The target is a riboflavin biosynthesis reductase from Halalkalibacterium halodurans, or possibly one domain of it: MLFPYKSAQRKIAMGLISFMPKEKEIKKLQKTIDLYEKETEWELFLWKVEDDYVAVIGVCHLANGDAELHHLGVNPSFRQEGLGKRLIEEVKRRLEGRLLPTKETRAFFDVCQDD

The starting design is a 63-residue minibinder: QSREDYRQAFRIFERFVDIYENGTPEEARAYKESELEANPRLREAMANLTKLIAAFVEEDANQ

Predicted structure:
Amino acid sequence: MLFPYKSAQRKIAMGLISFMPKEKEIKKLQKTIDLYEKETEWELFLWKVEDDYVAVIGVCHLANGDAELHHLGVNPSFRQEGLGKRLIEEVKRRLEGRLLPTKETRAFFDVCQDD
Amino acid sequence: QSREDYRQAFRIFERFVDIYENGTPEEARAYKESELEANPRLREAMANLTKLIAAFVEEDANQ
């Protein structure tokens, strides 16, 4: 199930974001999570299965009601689950506008648009 | 089995972040050495998470 990020999950969220290609340094991860904590346009969600947080999705809301998909990280041991697609669809359902890819998420986004 | 390996990797990673943020560089290096040396299997299963811990020394060494 999809849950809004809270600061109690800071460390697990950093670990899930680290699956993104540009999030491979601790200081970069700190900057990224601080952005989600400090800026109201930036919104992060975690996906929980039983007692484990296993995926993360992060967006930046735009003034026109659209949102940009900036982060998507999925625990590799959840193969066959289609969690990336579910996270994208759940975020889309919560938006008034469109969910748009960014350079970093385009490949994931395009795969999830099939079907 | 792979899920339990990821659970352990996340516990190690979370502990490292806690030490990195709230401790000293010496404590972070000691934790890196103890956990990476003790858990070589985790390097293959969880390259991304263990790479973050292993790369810590490179950044601090440049300061």
């Amino acid at each position: 199930m999809l849950f809004p990020y809270k600061s109690a999950q800071r460390k697990i969220a950093m670990g899930l974001i680290s699956f993104m290609p540009k999030e491979k340094e601790i200081k970069k991860l700190q900057k990224t999570i601080d952005l989600y904590e400090k800026e109201t346009e930036w919104e992060l969600f975690l996906w929980k299965v039983e007692d484990d947080y296993v995926a993360v999705i992060g967006v930046c809301h735009l003034a026109n009601g659209d949102a940009e998909l900036h982060h998507l990280g999925v625990n590799p041991s959840f193969r066959q689950e289609g969690l990336g697609k579910r996270l994208i669809e759940e975020v889309k359902r919560r938006l008034e506008g469109r969910l748009l890819p960014t350079k970093e998420t385009r490949a994931f986004f395009d795969v999830c648009q099939d079907d | 089995q792979s899920r339990e390996d990821y659970r352990q990797a996340f516990r190690i990673f979370e502990r490292f972040v806690d030490i990195y943020e709230n401790g000293t560089p010496e404590e972070a290096r000691a934790y890196k050495e103890s956990e990476l040396e003790a858990n070589p299997r985790l390097r293959e299963a969880m390259a991304n998470l263990t790479k973050l811990i292993a790369a810590f020394v490179e950044e601090d060494a440049n300061q």

The site includes a helical stretch of the target from R10 to F19, the segment from E23 to Q30, the strand residue D52, and loop residues N75 to F78 and E81. The binder meets it with its first and third helices. All structures and binding outcomes here are computed, and none has been checked by experiment. Each mutant is compared with the template, the best design up to that point.

Does binding survive S2R and F13V intact? No, it is predicted to weaken sharply, with no reliable pose. The binder's S2 only grazes target S77, whereas its F13 rests against target M14, G15 and I26. Valine may be too small to cover that surface, though the two mutations cannot be judged separately.

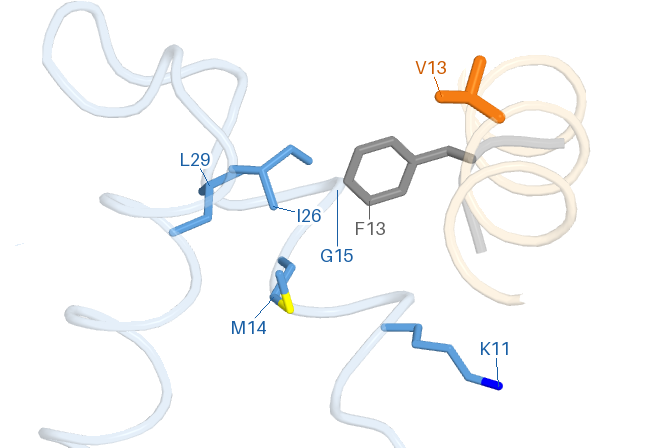
F13V laid onto the template's pose near M14, G15 and I26, with the old side chain gray, the new one orange and target residues blue. The close-ups each come from a single predicted structure, whose polar contacts are dashed; only those that persist from model to model count as bonds in the text.

True or false: would a mutant with E14M and L49F outperform the template? True, as modelled, and both are kept. Methionine lies against target K11 and I12, as glutamate did. On the third helix, L49 only skims target G15 and S18, while phenylalanine packs against G15 and F19, and binder N48 gains hydrogen bonds to target S18. Better nonpolar coverage could explain the gain, from either mutation or both.

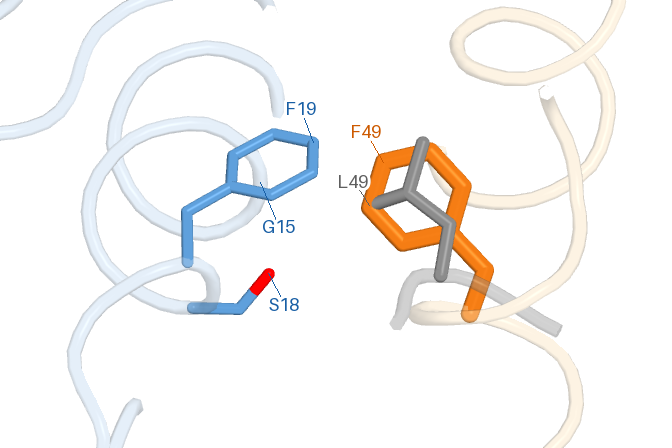
L49F beside target G15, S18 and F19.

Would F13H with V17M favor binding? No, the pair is predicted to disfavor it strongly, leaving no dependable pose. In the template, F13 covers target M14 and G15, and V17 meets target K11 and M14. A polar ring or a longer neighbor could each spoil that fit.

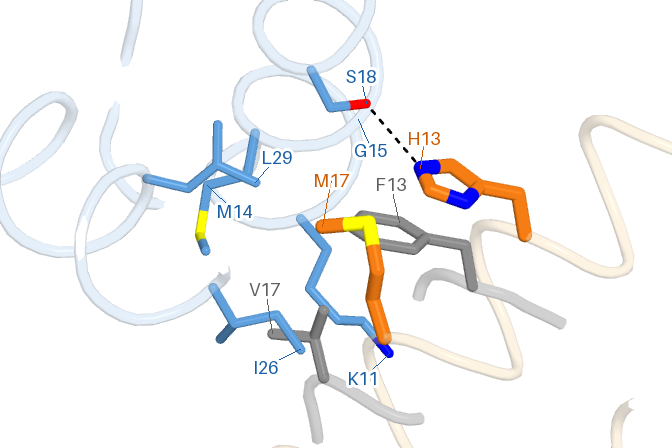
F13H and V17M near target K11, M14, G15 and I26.

How does L52V compare with the template? It is predicted to bind better, and is carried forward. This third-helix position keeps its contacts with target K24 and E25 and trades L29 for I26. Elsewhere, binder F10 reaches target N75, and binder R7 stops packing against target D52. The shorter side chain may let the helix settle more comfortably.

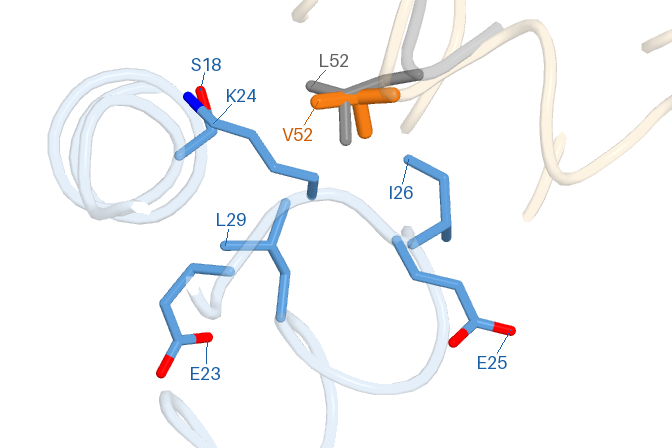
L52V among target K24, E25, I26 and L29.

Does binding hold up under F10Y and F16L? No, it falls steeply in the prediction, and no pose is trustworthy. Binder F10 sits among target I12, G15, L16, F19 and N75, while binder F16 leans on target I26. The cause could be a hydroxyl entering mostly nonpolar surroundings, reduced cover over I26, or both.

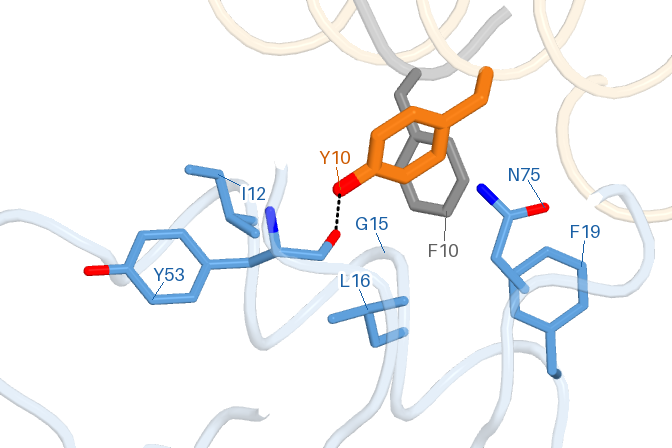
F10Y with target I12, G15, L16, F19 and N75.

Would the A55R and F56Q mutant outperform the template? Yes, by prediction, and it becomes the template. Arginine, like alanine, only brushes target K24 and E25. F56 has no lasting contact, but glutamine packs against target I26 and hydrogen-bonds to the backbone of I26 and K27. Binder Y20 loses target Q30. The new bonds are a plausible cause, although neither mutation is tested alone.

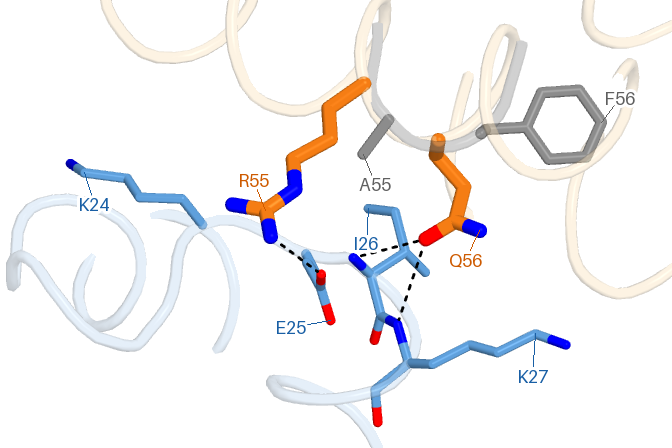
A55R and F56Q beside target K24, E25, I26 and K27.

True or false: would F10L with F13Y favor binding? False; computed binding is far poorer, with no convincing pose. The two original rings cover the target helix around G15, whose lack of a side chain leaves room for them. Shrinking one and adding a hydroxyl to the other may upset this close packing.

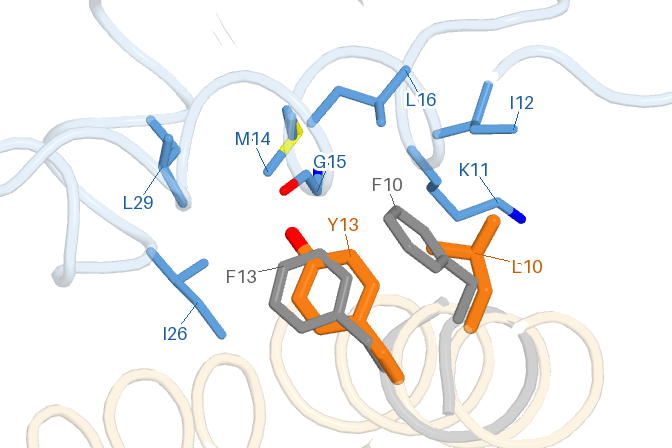
F10L and F13Y near target I12, M14, G15, L16 and I26.

How do R3N and F10H affect the binder? It is expected to underperform the template badly, and its placement is uncertain. Binder R3 lies against target S77 and F78 and forms a salt bridge with E81, which short, neutral asparagine cannot do. Histidine also brings polarity into the nonpolar seat of F10. Either could be responsible.

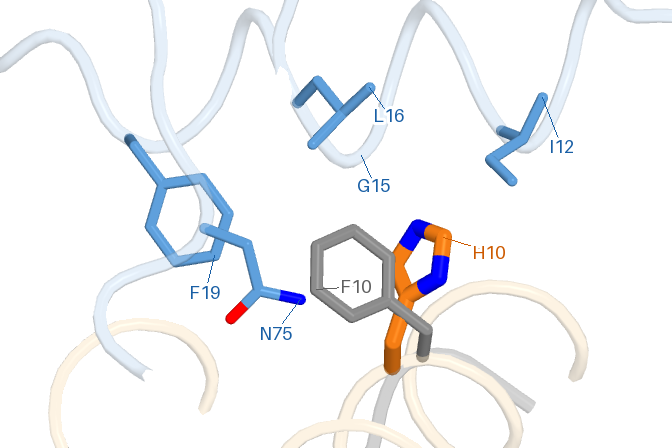
F10H with target I12, G15, L16, F19 and N75.

Does binding withstand Y6E and Q56Y? No, a large loss is predicted, with no credible pose. The pair removes the binder ring that rests on target N75, P76 and S77, along with the amide that bonds to the backbone of target I26 and K27. Their separate costs are unknown.

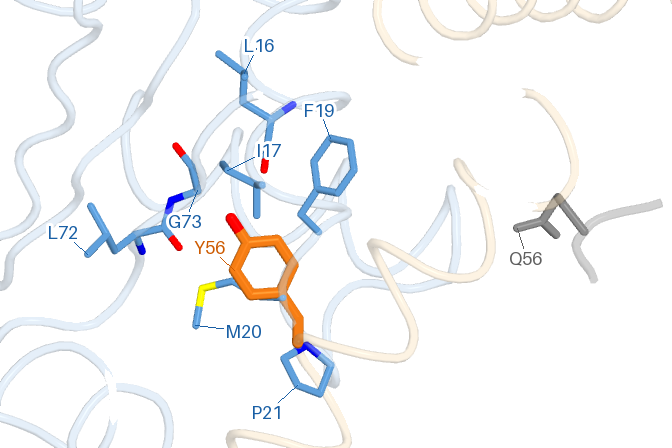
Q56Y laid onto the template's pose, with target L16, I17, F19, M20 and P21.

True or false: would E21I outperform the template? False; it is expected to do far worse, and the pose becomes unreliable. E21, on the first helix, forms a salt bridge with target R10 and a hydrogen bond with target Q30. Isoleucine can make neither, which suggests that these polar links help hold the helix in place.

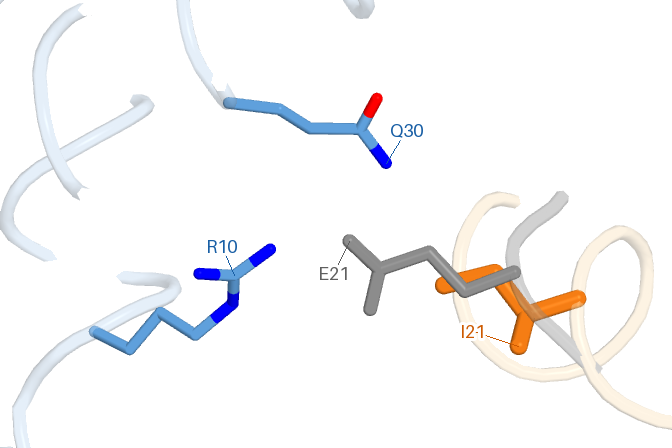
E21I laid onto the template's pose near target R10 and Q30.

Would R3L favor binding? No, it strongly disfavors modelled binding, and no clear pose emerges. Leucine might still pack against target S77 and F78, but it cannot pair with E81. Arginine's charge, its reach or both therefore appear important.

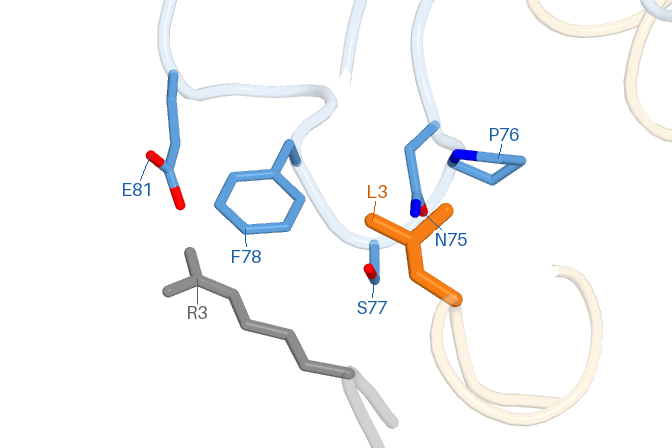
R3L laid onto the template's pose near target S77, F78 and E81.

How does K51Q fare? As modelled, it roughly matches the template, which is retained. The third-helix lysine has no persistent target contact and glutamine just grazes target K24, so little seems to be at stake.

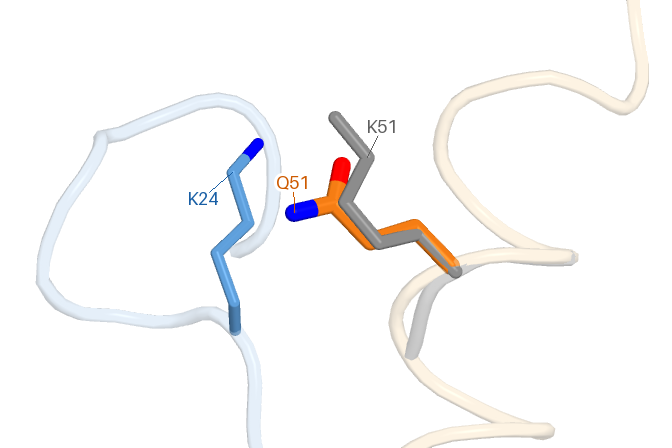
K51Q near target K24.

Does binding survive E59L intact? Yes, it is predicted to improve, and the mutation is kept. Binder E59 sits near target E25, putting two negative charges together. Leucine packs against that residue instead, and binder Q56 gains packing on target K27. Relief of repulsion is a likely contributor.

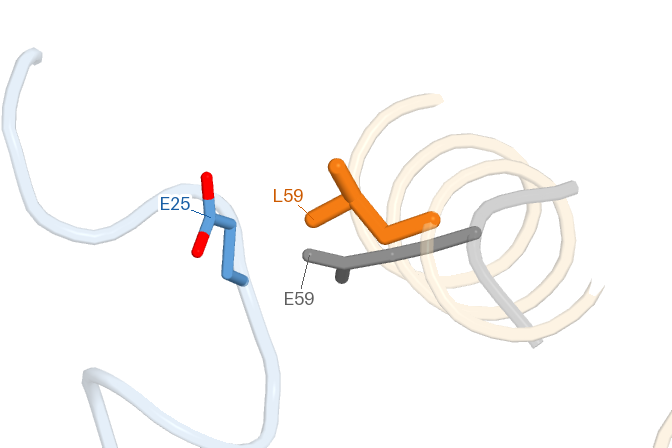
E59L beside target E25.

True or false: would N48D outperform the template? False, it is predicted to underperform. Binder N48 hydrogen-bonds to target S18, including its backbone, and to K24. Aspartate stays against target F19 and makes a salt bridge with K24, but loses the S18 bonds, presumably because it has no hydrogen to donate. Binder R3 and Q56 also lose packing on target S77 and K27, respectively. The salt bridge seems insufficient compensation.

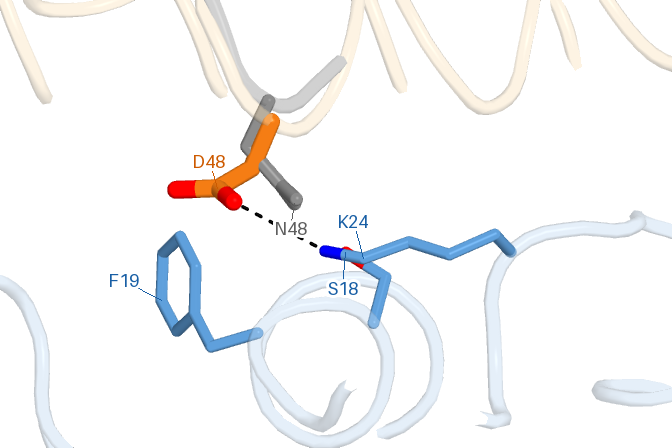
N48D with target S18, F19 and K24.

Would F10M favor binding? No, predicted binding is essentially unaffected, and phenylalanine stays. Methionine keeps the contacts with target I12, G15 and L16 and gives up F19. A flexible nonpolar chain can apparently stand in for the ring.

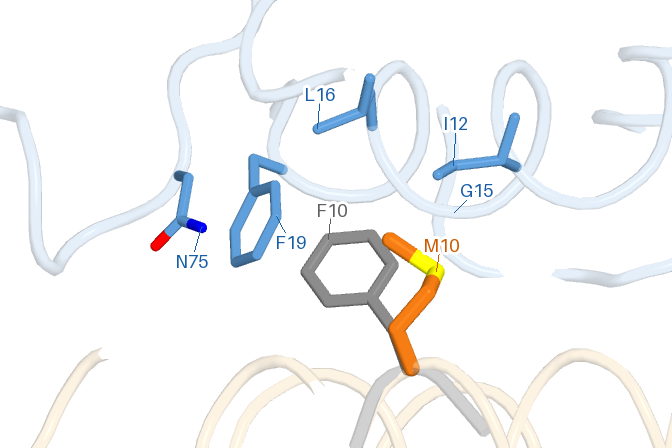
F10M among target I12, G15, L16 and F19.

What do F13Y and Q56M do to the binder? In the prediction it falls far behind the template, with no well-defined pose. Tyrosine adds a hydroxyl where F13 meets target M14, G15 and I26, and methionine cannot reproduce glutamine's bonds to the backbone of target I26 and K27. Either could account for the loss.

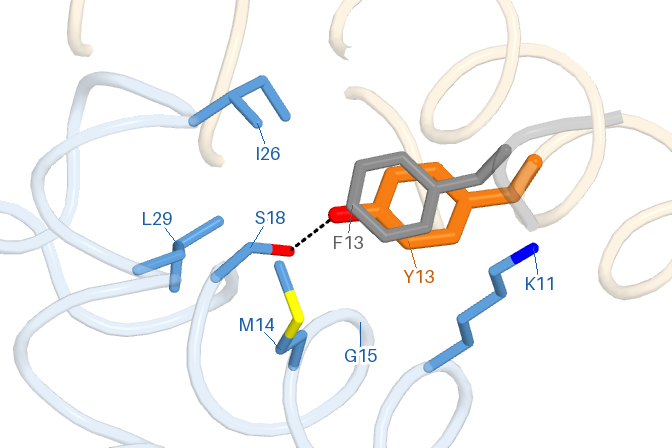
F13Y near target M14, G15 and I26.

Does binding come through A54E intact? Yes, it is computed to be about the same, and the template stands. Neither side chain at this third-helix position holds a contact with the target. Binder Q56 loses its packing on target K27, at no evident cost.

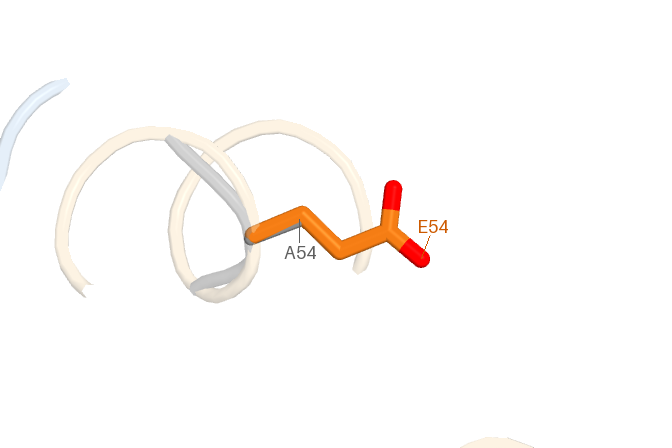
A54E, with no target residue close enough to draw.

True or false: would Q1S with F10M outperform the template? False, the prediction is roughly a tie, so neither is adopted. The binder's first residue has no stable target contact in either form. Methionine again keeps target I12, G15 and L16 but not F19, and binder R3 slips off target S77.

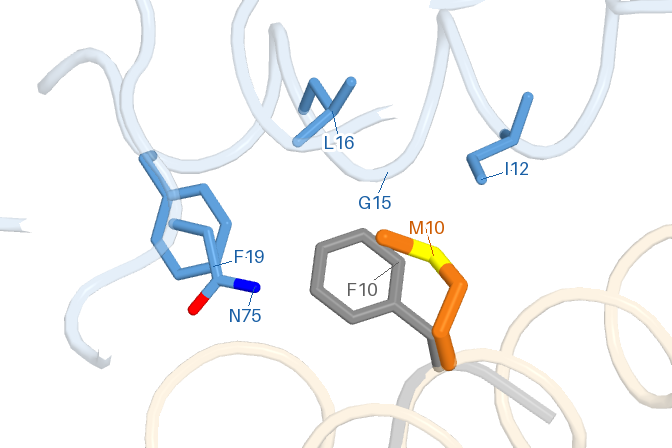
F10M with target I12, G15, L16 and F19.

Would F10M with K51Q favor binding? No, expected binding hardly changes, and the template remains. Methionine loses target F19, glutamine only brushes target K24, and binder R3 loses target S77. These individually neutral mutations stay neutral together.

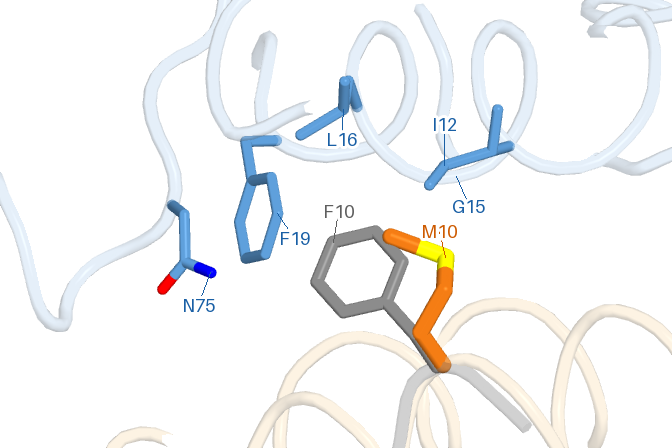
F10M beside target I12, G15, L16 and F19.

The best design carries E14M, L49F, L52V, A55R, F56Q and E59L. It has a confidently modelled interface and is predicted to bind far better than the start: QSREDYRQAFRIFMRFVDIYENGTPEEARAYKESELEANPRLREAMANFTKVIARQVELDANQ

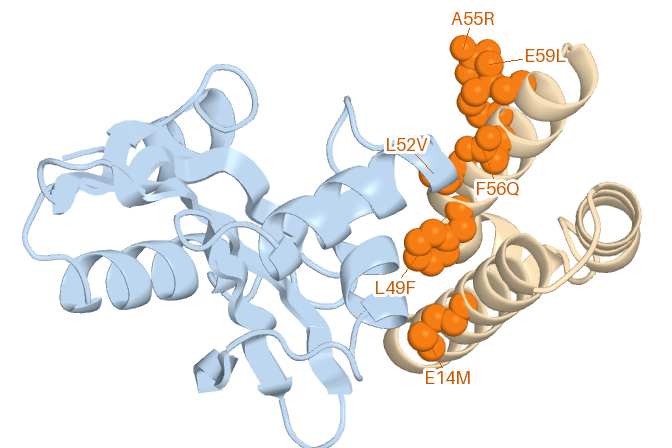
The final complex, with the target pale blue, the binder pale orange and the mutated side chains as orange spheres.

What does this target want from a binder? The predictions favor nonpolar cover around target G15, supplied by phenylalanine or methionine at binder position 10 together with F13, M14 and F49. Binder F16 and V17 extend that cover, and Y6 rests on the target's N75 to S77 loop. Every mutant altering position 13 does badly, though each carries a second mutation. The first helix also appears to need charged anchors, R3 for target E81 and E21 for target R10.

On the third helix, the predictions favor amides at 48 and 56 that can bond to the target backbone, a compact valine at 52, and leucine at 59. In the final model, binder R55 and D60 add salt bridges to target E25 and K27. Positions 1, 51 and 54 tolerate the substitutions tried. The changes to avoid are nonpolar replacements for the charged anchors, aspartate at 48, and a negative charge at 59 facing target E25.